Designing a nanobody against a phage integrase domain

The chemical problem at this site is that oily side chains lie among charged and polar ones, on a surface built from helices and loops. A binder has to cover the former without stripping water from the latter and leaving them unpaired. The target is the N-terminal SAM-like domain of a phage integrase from Thomasclavelia cocleata, and the binder is a 117-residue nanobody. All complexes described here are computer models, and every binding outcome is a prediction drawn from them, with nothing measured.

Target sequence: MVFKNILNEVYYEYMEYEGKQVRGYNTIVYYENTMKNYIENSIGRMKIRFIKYKQLQDYFNELEKNKSHTTAVNAKKVIFATL

Starting nanobody: QVQLQESGGGLVQPGGSLRLSCAASGSITPNAIMGWYRQAPGKQREPVAISYTPDDFEYAEPVKGRFTISRDNAQNKVYLQMNSLKPEDTAVYYCWLGNYLRSKDSWGQGTQVTVSS

The two are predicted to dock like this:
């Protein structure tokens, strides 16, 4: 998709210019796994300006309910590191 | 699973207009992202217009200023008004439904749009 200013693009920019320089190897691996498995094809497609507390709350609640508490916590860490 | 049904395709002369409609069966949540993709012969399916919310839309560069997406959440419909059609707009147009909470997408069967003299 050619569209910009979505969460996925902001994550890539963060990792390239900051995340890989300040995070340990194990953190980078779980960030990338969490993006690929859960975020990239869901909330990651949403434009940043539309991601408010309600959208985040809905997403984390969905992960908590349908995946696991650990998955929801990991997604929170990745998304808030990005935002 | 939500089912999508397109209508409004057809044959039109260059410079003409068509209005595509897509009706969704079942429940559409507020988390839905809806839009239109197209696939020309021998090419990959590409996004045309995406409705991120009922009031926020984005267009592929080749269609900006000519195509207008609109969305009626109350009736679970999305539309594509196509003006100033060109031969390069010839493709099968697919209605698409995504969701920012989950990764599963839904696709319509497609409606043919042919722009020819």
């Amino acid at each position: 998709m050619v569209f910009k200013n979505i969460l996925n693009e902001v994550y890539y920019e963060y990792m390239e210019y900051e995340g890989k320089q300040v995070r340990g190897y194990n953190t980078i691996v779980y960030y990338e796994n969490t993006m690929k498995n859960y975020i990239e094809n869901s909330i990651g497609r949403m434009k940043i300006r539309f991601i408010k507390y309600k959208q985040l709350q809905d997403y984390f609640n969905e992960l908590e309910k349908n995946k696991s508490h650990t998955t929801a916590v990991n997604a929170k860490k990745v998304i808030f590191a990005t935002l | 699973q939500v089912q999508l049904q397109e209508s409004g395709g057809g044959l039109v002369q260059p410079g003409g207009s068509l209005r595509l409609s897509c009706a969704a069966s079942g429940s559409i949540t507020p988390n839905a992202i809806m839009g239109w993709y197209r696939q020309a012969p021998g090419k990959q399916r590409e996004p045309v217009a995406i409705s991120y919310t009922p009031d926020d839309f984005e267009y592929a560069e080749p269609v900006k200023g000519r195509f207008t997406i609109s969305r009626d959440n109350a009736q679970n419909k999305v539309y594509l008004q196509m003006n100033s059609l060109k031969p390069e707009d010839t493709a099968v147009y697919y209605c698409w439904l995504g969701n920012y909470l989950r990764s599963k997408d839904s696709w319509g069967q497609g409606t043919q749009v042919t722009v020819s003299s």

Numbering runs sequentially along each chain, without an antibody scheme. At the start, the binder's CDR2 loop meets target Phe3, Lys47, Arg49 and Phe50, while framework Pro47 rests on target Met1 and Phe3. CDR3 reaches target residues from Asn41 to Glu62. Each round mutates the binder, beginning from the best design so far, called the reference.

1. What does p.Tyr52Gln + p.Tyr100Arg do? In CDR2, Tyr52 lies against target Lys47 and Phe50. In CDR3, Tyr100 touches target Ile43, Met46 and Gln55 and forms a backbone hydrogen bond with Ile43. The calculation disfavors the pair. No dependable binding arrangement emerges, perhaps because flexible polar chains cover these partly oily patches less well than rings.

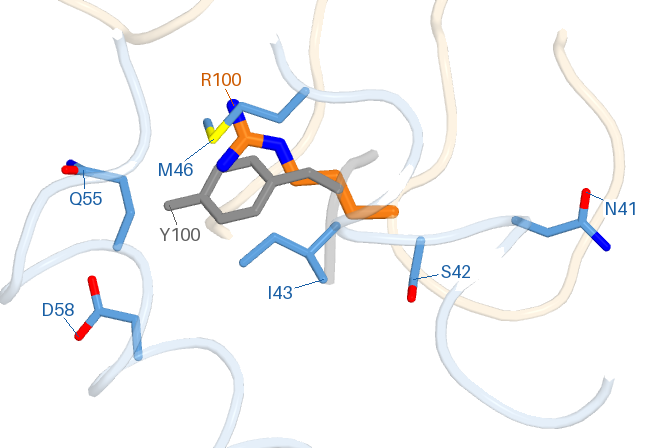
The mutation p.Tyr100Arg near target Ile43, Met46 and Gln55, with the old side chain gray, the new one orange and target residues blue. Only one of the repeated predictions is pictured each time, with dashes for its possible hydrogen bonds; a bond that most other predictions lack is treated as absent in the text.

2. How does p.Arg102Lys fare? Arg102, in CDR3, rests against target Glu62 and forms a salt bridge with it. The calculation rates the variant about level with the reference, which stays. Lysine keeps both interactions, and binder Ala60 gains contact with target Met1. Either positive side chain seems to serve.

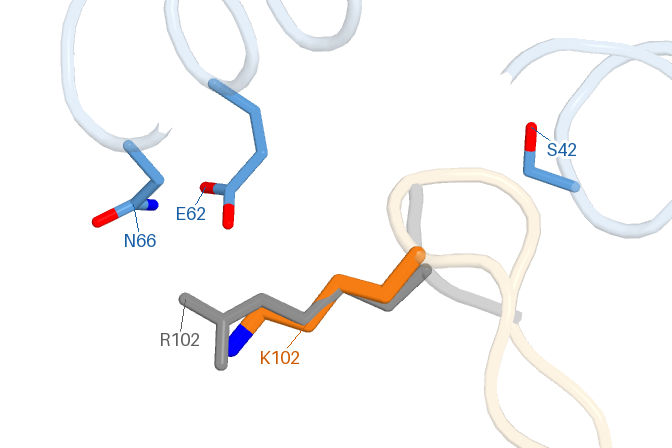
The mutation p.Arg102Lys near target Ser42, Glu62 and Asn66.

3. What follows from p.Thr53Phe + p.Leu101Met + p.Lys104Arg? Leu101, in CDR3, sits against target Asp58, Tyr59 and Glu62, whereas Thr53 in CDR2 and Lys104 in CDR3 have no lasting partners. This set is disfavored by the calculation. The binder cannot be placed reliably. Methionine may fit less snugly than branched leucine, but no mutation is isolated.

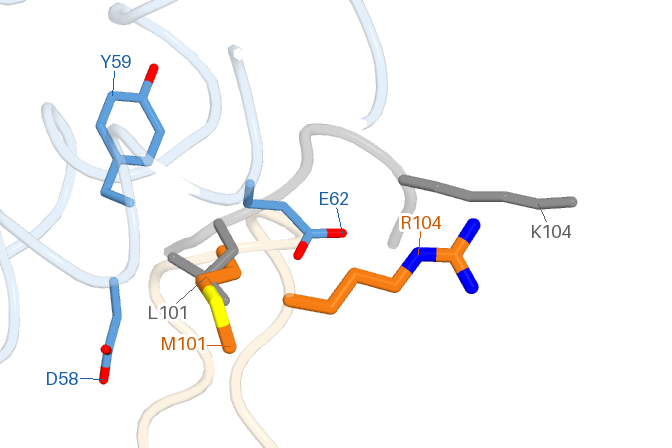
The mutations p.Leu101Met + p.Lys104Arg with target Asp58, Tyr59 and Glu62.

4. What is the effect of p.Tyr52Phe + p.Tyr59Trp + p.Gly98Arg? Tyr52 covers target Lys47 and Phe50, Tyr59 in CDR2 grazes target Phe3, and Gly98 in CDR3 grazes target Arg45. The calculation prefers the reference. The variant's position is uncertain, and repulsion between the new arginine and target Arg45 is one possible cause.

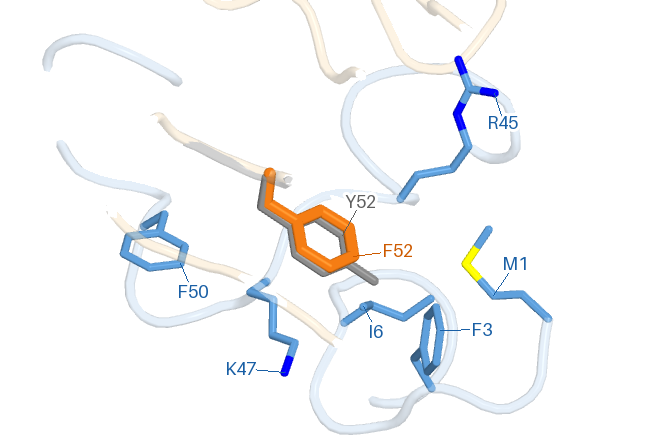
The mutation p.Tyr52Phe near target Phe3, Lys47 and Phe50, with the variant overlaid on the earlier design's pose.

5. Where does p.Gly98Asn + p.Tyr100Phe lead? Gly98 only brushes target Arg45, while Tyr100 engages target Ile43, Met46 and Gln55. The combination is disfavored by the calculation. With no trustworthy complex to inspect, the added polar amide and the missing hydroxyl cannot be judged separately.

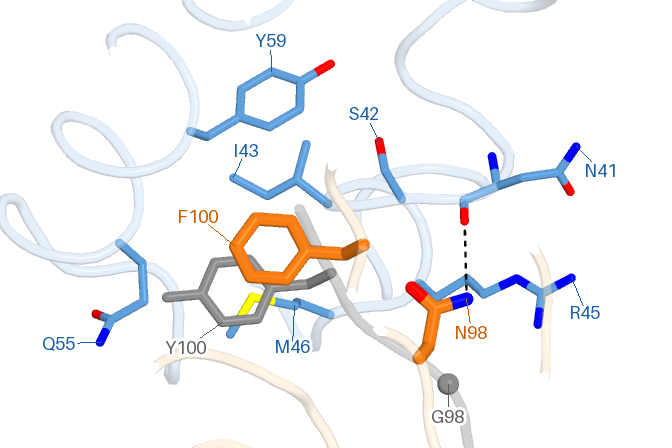
The mutations p.Gly98Asn + p.Tyr100Phe near target Ile43, Arg45, Met46 and Gln55.

6. What happens with p.Tyr100Leu + p.Asp105Ile? Tyr100 lies on target Ile43, Met46 and Gln55, and Asp105 in CDR3 forms a salt bridge with target Arg45. The calculation disfavors this variant, which finds no convincing placement. Isoleucine cannot pair with a charge and leucine lacks a flat face, so either loss could matter.

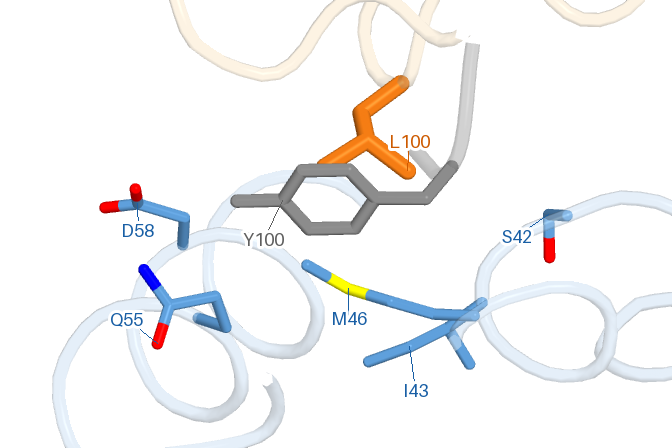
The mutation p.Tyr100Leu near target Ile43, Met46 and Gln55, superimposed on the earlier design's pose.

7. How is p.Asp56Phe + p.Tyr59Trp + p.Ser103Thr received? Asp56, in CDR2, pairs with target Arg49 and touches Phe50. Tyr59 skims target Phe3, and Ser103 in CDR3 rests on target Asn41. Disfavored by the calculation, the set is dropped. Its binding geometry is unresolved. All three side chains grow, so crowding is plausible, and the acid facing Arg49 also disappears.

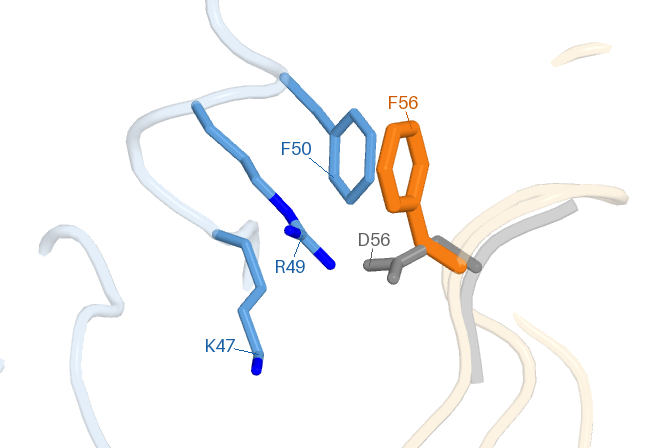
The mutation p.Asp56Phe near target Lys47, Arg49 and Phe50, overlaid on the earlier design's pose.

8. What comes of p.Tyr52Leu + p.Tyr100Arg + p.Ser103Gly? Tyr52 meets target Lys47 and Phe50, Tyr100 meets target Ile43, Met46 and Gln55, and Ser103 meets target Asn41. Again the calculation disfavors the variant, and the starting design remains the reference. No reliable complex is predicted. As in round 1, both aromatic rings are gone, which may outweigh anything glycine does.

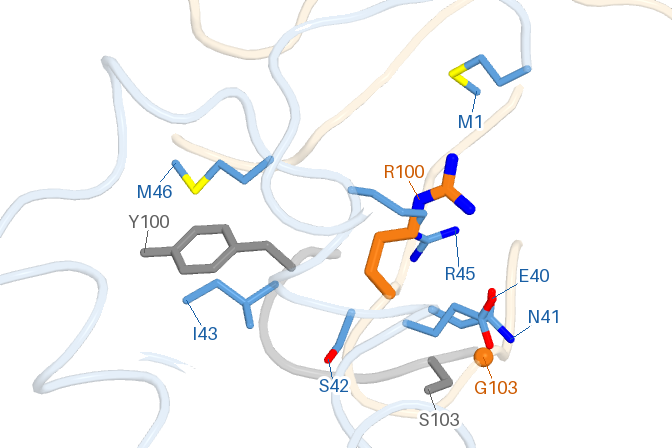
The mutations p.Tyr100Arg + p.Ser103Gly near target Asn41, Ile43 and Met46, placed on the earlier design's pose.

9. What does p.Thr53Phe + p.Pro54Asn + p.Gly98Phe bring? Thr53 and Pro54, both in CDR2, have no persistent contacts, and Gly98 just reaches target Arg45. The calculation favors the set, which becomes the reference. Phe53 now lies on target Met46 and Gln55, and Phe98 on target Ser42 and Arg45, while Asn54 stays free. Binder Tyr52 loses target Lys47, and binder Asn99 loses its hydrogen bond to Arg45. The rings probably compensate by covering more surface, though the credit cannot be divided. Round 3 thus did not rule out Phe53.

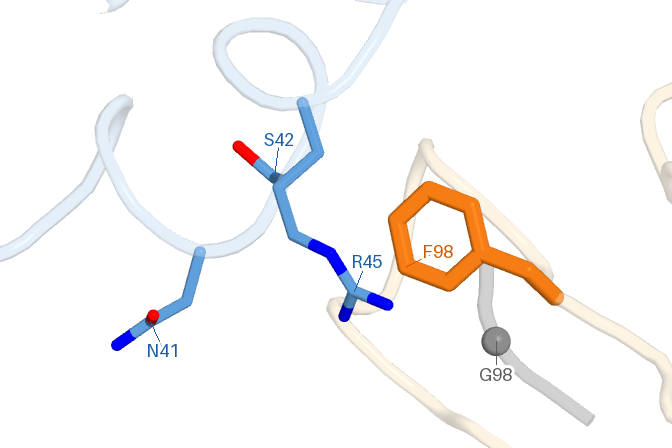
The mutation p.Gly98Phe near target Asn41, Ser42 and Arg45.

10. How does p.Ile28Val + p.Phe98Leu + p.Lys104Ser compare? Phe98 covers target Ser42 and Arg45, while Ile28 in CDR1 and Lys104 lack regular partners. These mutations are disfavored by the calculation. Leu98 keeps Arg45 but loses Ser42, Val28 remains unengaged, and Ser104 gains a backbone hydrogen bond with target Asn41. An aromatic face may suit the flat, charged end of arginine better than leucine does.

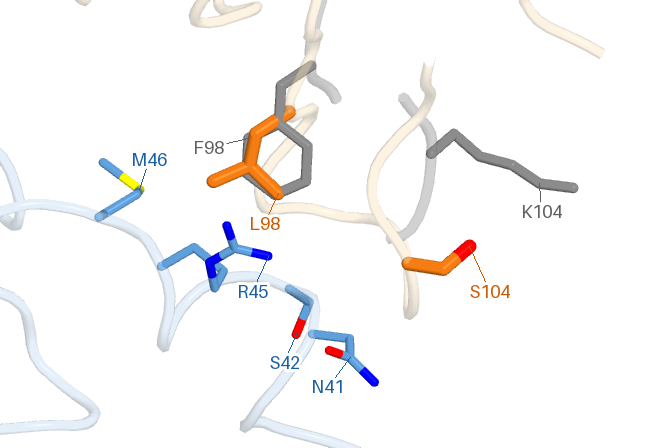
The mutations p.Phe98Leu + p.Lys104Ser near target Asn41, Ser42 and Arg45.

11. What results from p.Phe53Tyr + p.Phe98Asn + p.Ser103Thr? Phe53 touches target Met46 and Gln55, and Phe98 touches target Ser42 and Arg45. Ser103 now hydrogen-bonds to the backbone of target Asn41. The calculation strongly disfavors the set, and cannot settle on a complex. Losing the ring at 98 is a reasonable suspect, although the other mutations could contribute.

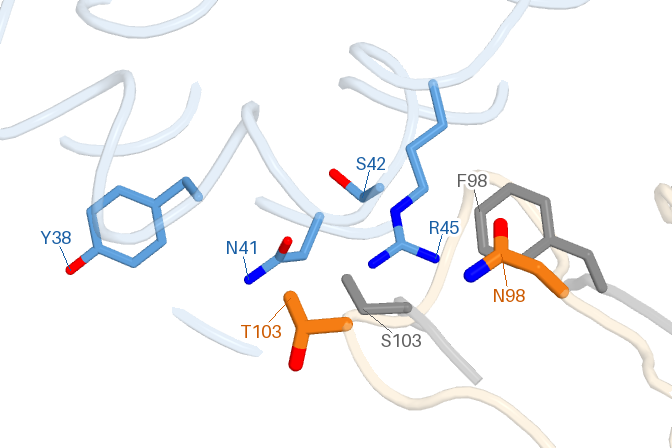
The mutations p.Phe98Asn + p.Ser103Thr near target Asn41, Ser42 and Arg45.

12. What does p.Asp56Ser do alone? In the current reference, Asp56 touches target Phe50 but no longer pairs with Arg49. The calculation is essentially indifferent, so aspartate stays. Serine keeps the Phe50 contact, and binder Tyr100 gains a hydrogen bond to the backbone of target Gln55. An unpaired charge apparently costs little to remove.

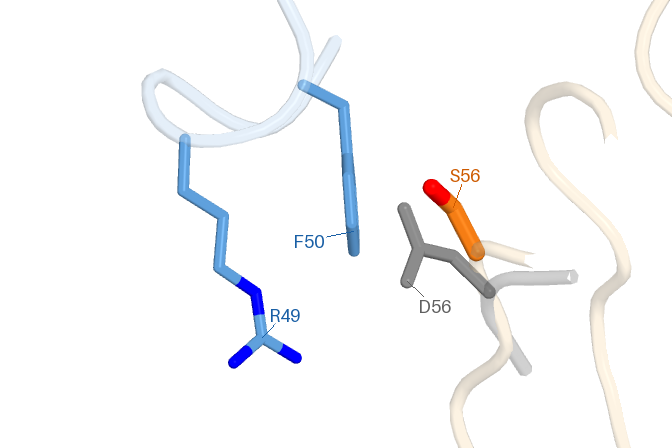
The mutation p.Asp56Ser near target Arg49 and Phe50.

13. How does p.Tyr100Phe + p.Ser103Gly turn out? Tyr100 contacts target Ile43, Met46 and Gln55, and Ser103 bonds to the backbone of target Asn41. Favored by the calculation, this pair is carried forward. Phe100 preserves all of tyrosine's contacts, including the backbone bond to Ile43. Gly103 only skims target Asn41 and Ser42, and binder Asn31 gains a hydrogen bond to target Asp58. The hydroxyl at 100 looks dispensable, and glycine may let the loop settle. Both mutations appeared earlier in disfavored sets, so their companions matter.

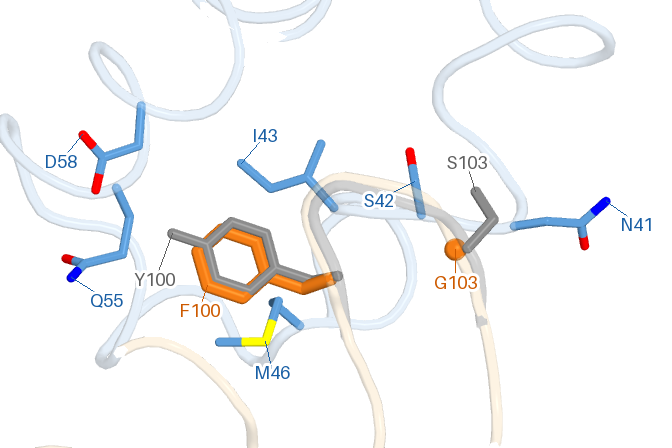
The mutations p.Tyr100Phe + p.Ser103Gly near target Asn41, Ile43, Met46 and Gln55.

14. What is the outcome of p.Ile28Thr? Ile28, in CDR1, has no sustained target contact. The calculation finds little difference, and the reference stands. Threonine makes no lasting contact either, which fits a position outside the interface, although the bond from binder Asn31 to target Asp58 disappears.

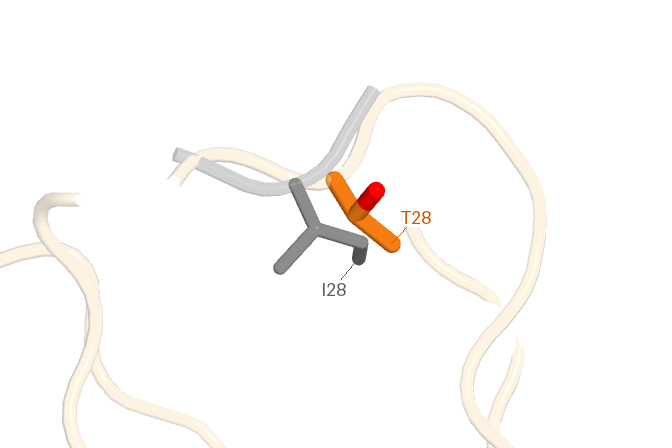
The mutation p.Ile28Thr, with no target residue near enough to draw.

15. What follows from p.Tyr52Arg + p.Tyr59Asp + p.Asp105Ser? Tyr52 rests on target Phe50, Tyr59 brushes target Met1, and Asp105 pairs with target Arg45. The trio is heavily disfavored by the calculation. No credible placement is found. Arg52 could repel nearby target Lys47, and serine cannot replace the salt bridge to Arg45.

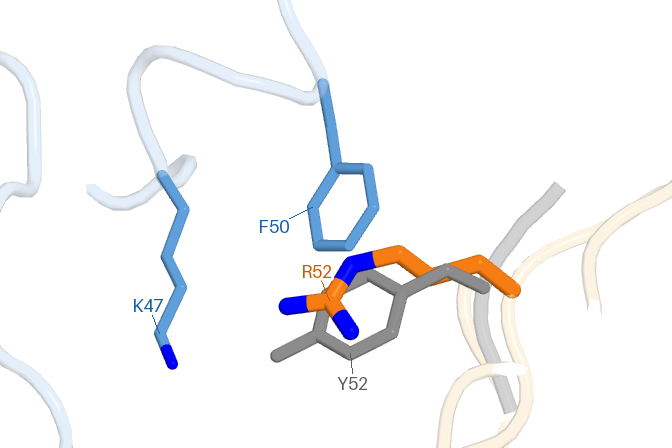
The mutation p.Tyr52Arg near target Lys47 and Phe50, superimposed on the earlier design's pose.

16. Where does p.Ile28Thr + p.Asp55Glu + p.Asp56Glu lead? Ile28 and the CDR2 residue Asp55 have no stable partners, and Asp56 touches target Phe50. The calculation favors this set, making it the reference. Glu56 keeps Phe50 and forms a salt bridge with target Arg49, while Thr28 and Glu55 remain free. Binder Ile50, Tyr52 and Phe53 gain target Val2, Lys47 and Phe50, respectively. Since Thr28 alone changed little, glutamate's longer reach at 56 is a likely explanation, though Glu55 may share in it.

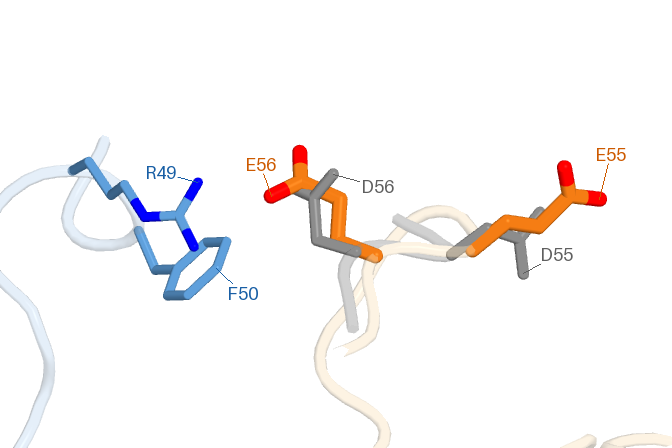
The mutations p.Asp55Glu + p.Asp56Glu with target Arg49 and Phe50.

17. What happens with p.Tyr52Asp + p.Leu101Tyr? Tyr52 spans target Lys47 and Phe50, and Leu101 lies along target Asp58, Tyr59 and Glu62. The calculation disfavors the pair by a wide margin. Tyr101 keeps leucine's partners and adds a hydrogen bond to Asp58, but Asp52 retains only Phe50. Binder Pro47 and Ile50 gain contacts, while binder Phe53, Glu58 and Trp96 lose some. Putting a small acid against Phe50 in place of a ring may cost more than the new bond returns.

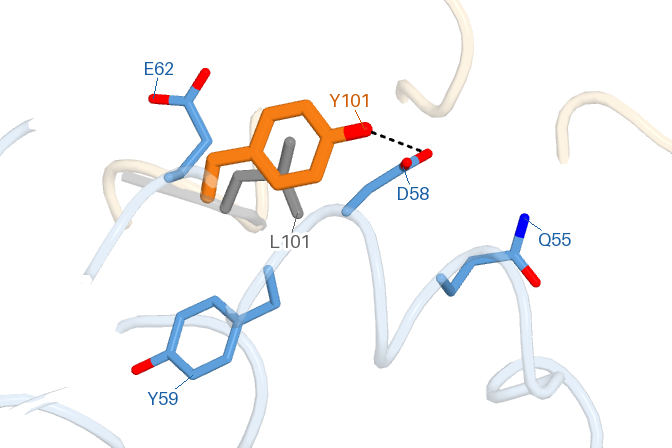
The mutation p.Leu101Tyr near target Asp58, Tyr59 and Glu62.

18. What does p.Ile33Ala do? Ile33, in CDR1, presses against target Met46. The mutation is favored by the calculation and kept. Alanine has no steady contact of its own. Binder Ile50 gains target Met1, Asn54 gains target Phe50, and Phe98 trades target Ser42 for Phe3. Binder Phe100 stops packing on target Ile43 and Gln55 but keeps its backbone bond. Less bulk may let the surfaces reseat, though this exchange of contacts does not clearly explain the gain.

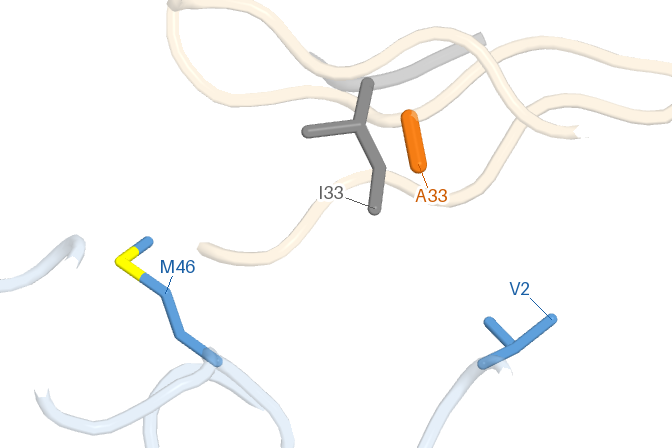
The mutation p.Ile33Ala near target Val2 and Met46.

The best design overall combines the mutations of rounds 9, 13, 16 and 18. The calculation favors it greatly over the start and models its interface with confidence.

Final nanobody: QVQLQESGGGLVQPGGSLRLSCAASGSTTPNAAMGWYRQAPGKQREPVAISYFNEEFEYAEPVKGRFTISRDNAQNKVYLQMNSLKPEDTAVYYCWLFNFLRGKDSWGQGTQVTVSS

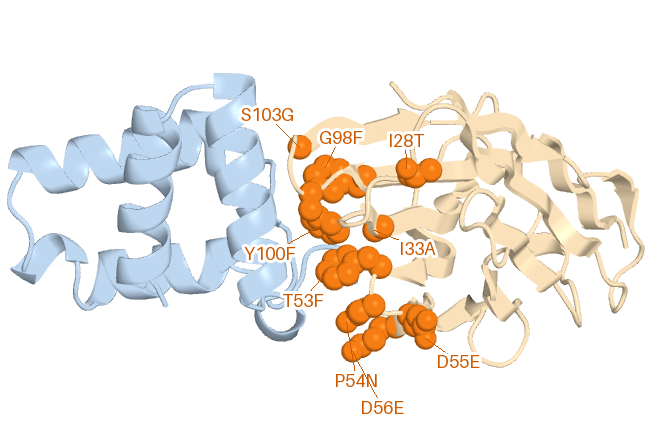
The whole final complex, with the target pale blue, the binder pale orange and side chains that differ from the start as orange spheres.

For this target, the predictions favor an aromatic core. Binder Tyr52 covers target Lys47 and Phe50 and bonds to the Val2 backbone. Phe53 covers target Met46, Phe50 and Gln55, Phe98 covers target Phe3 and Arg45, and Phe100 covers target Arg45 and Met46 while bonding to the Ile43 backbone. Binder Pro47, Ile50 and Trp96 supply nonpolar surface for the target's N-terminus, and Leu101 lies along target Asp58, Tyr59 and Glu62.

Around that core, the predictions favor matching charges: binder Glu56 for target Arg49, binder Glu58 for target Lys47, and arginine or lysine at binder position 102 for target Glu62. Binder Asn31 adds a hydrogen bond to target Asp58. Small residues appear to suit binder positions 33 and 103.

The predictions argue against replacing Tyr52, Leu101 or Asp105, and against giving up the rings at 98 and 100. Those warnings rest on combined mutations, so they are less certain than the preference for alanine over isoleucine at 33, which was tested alone.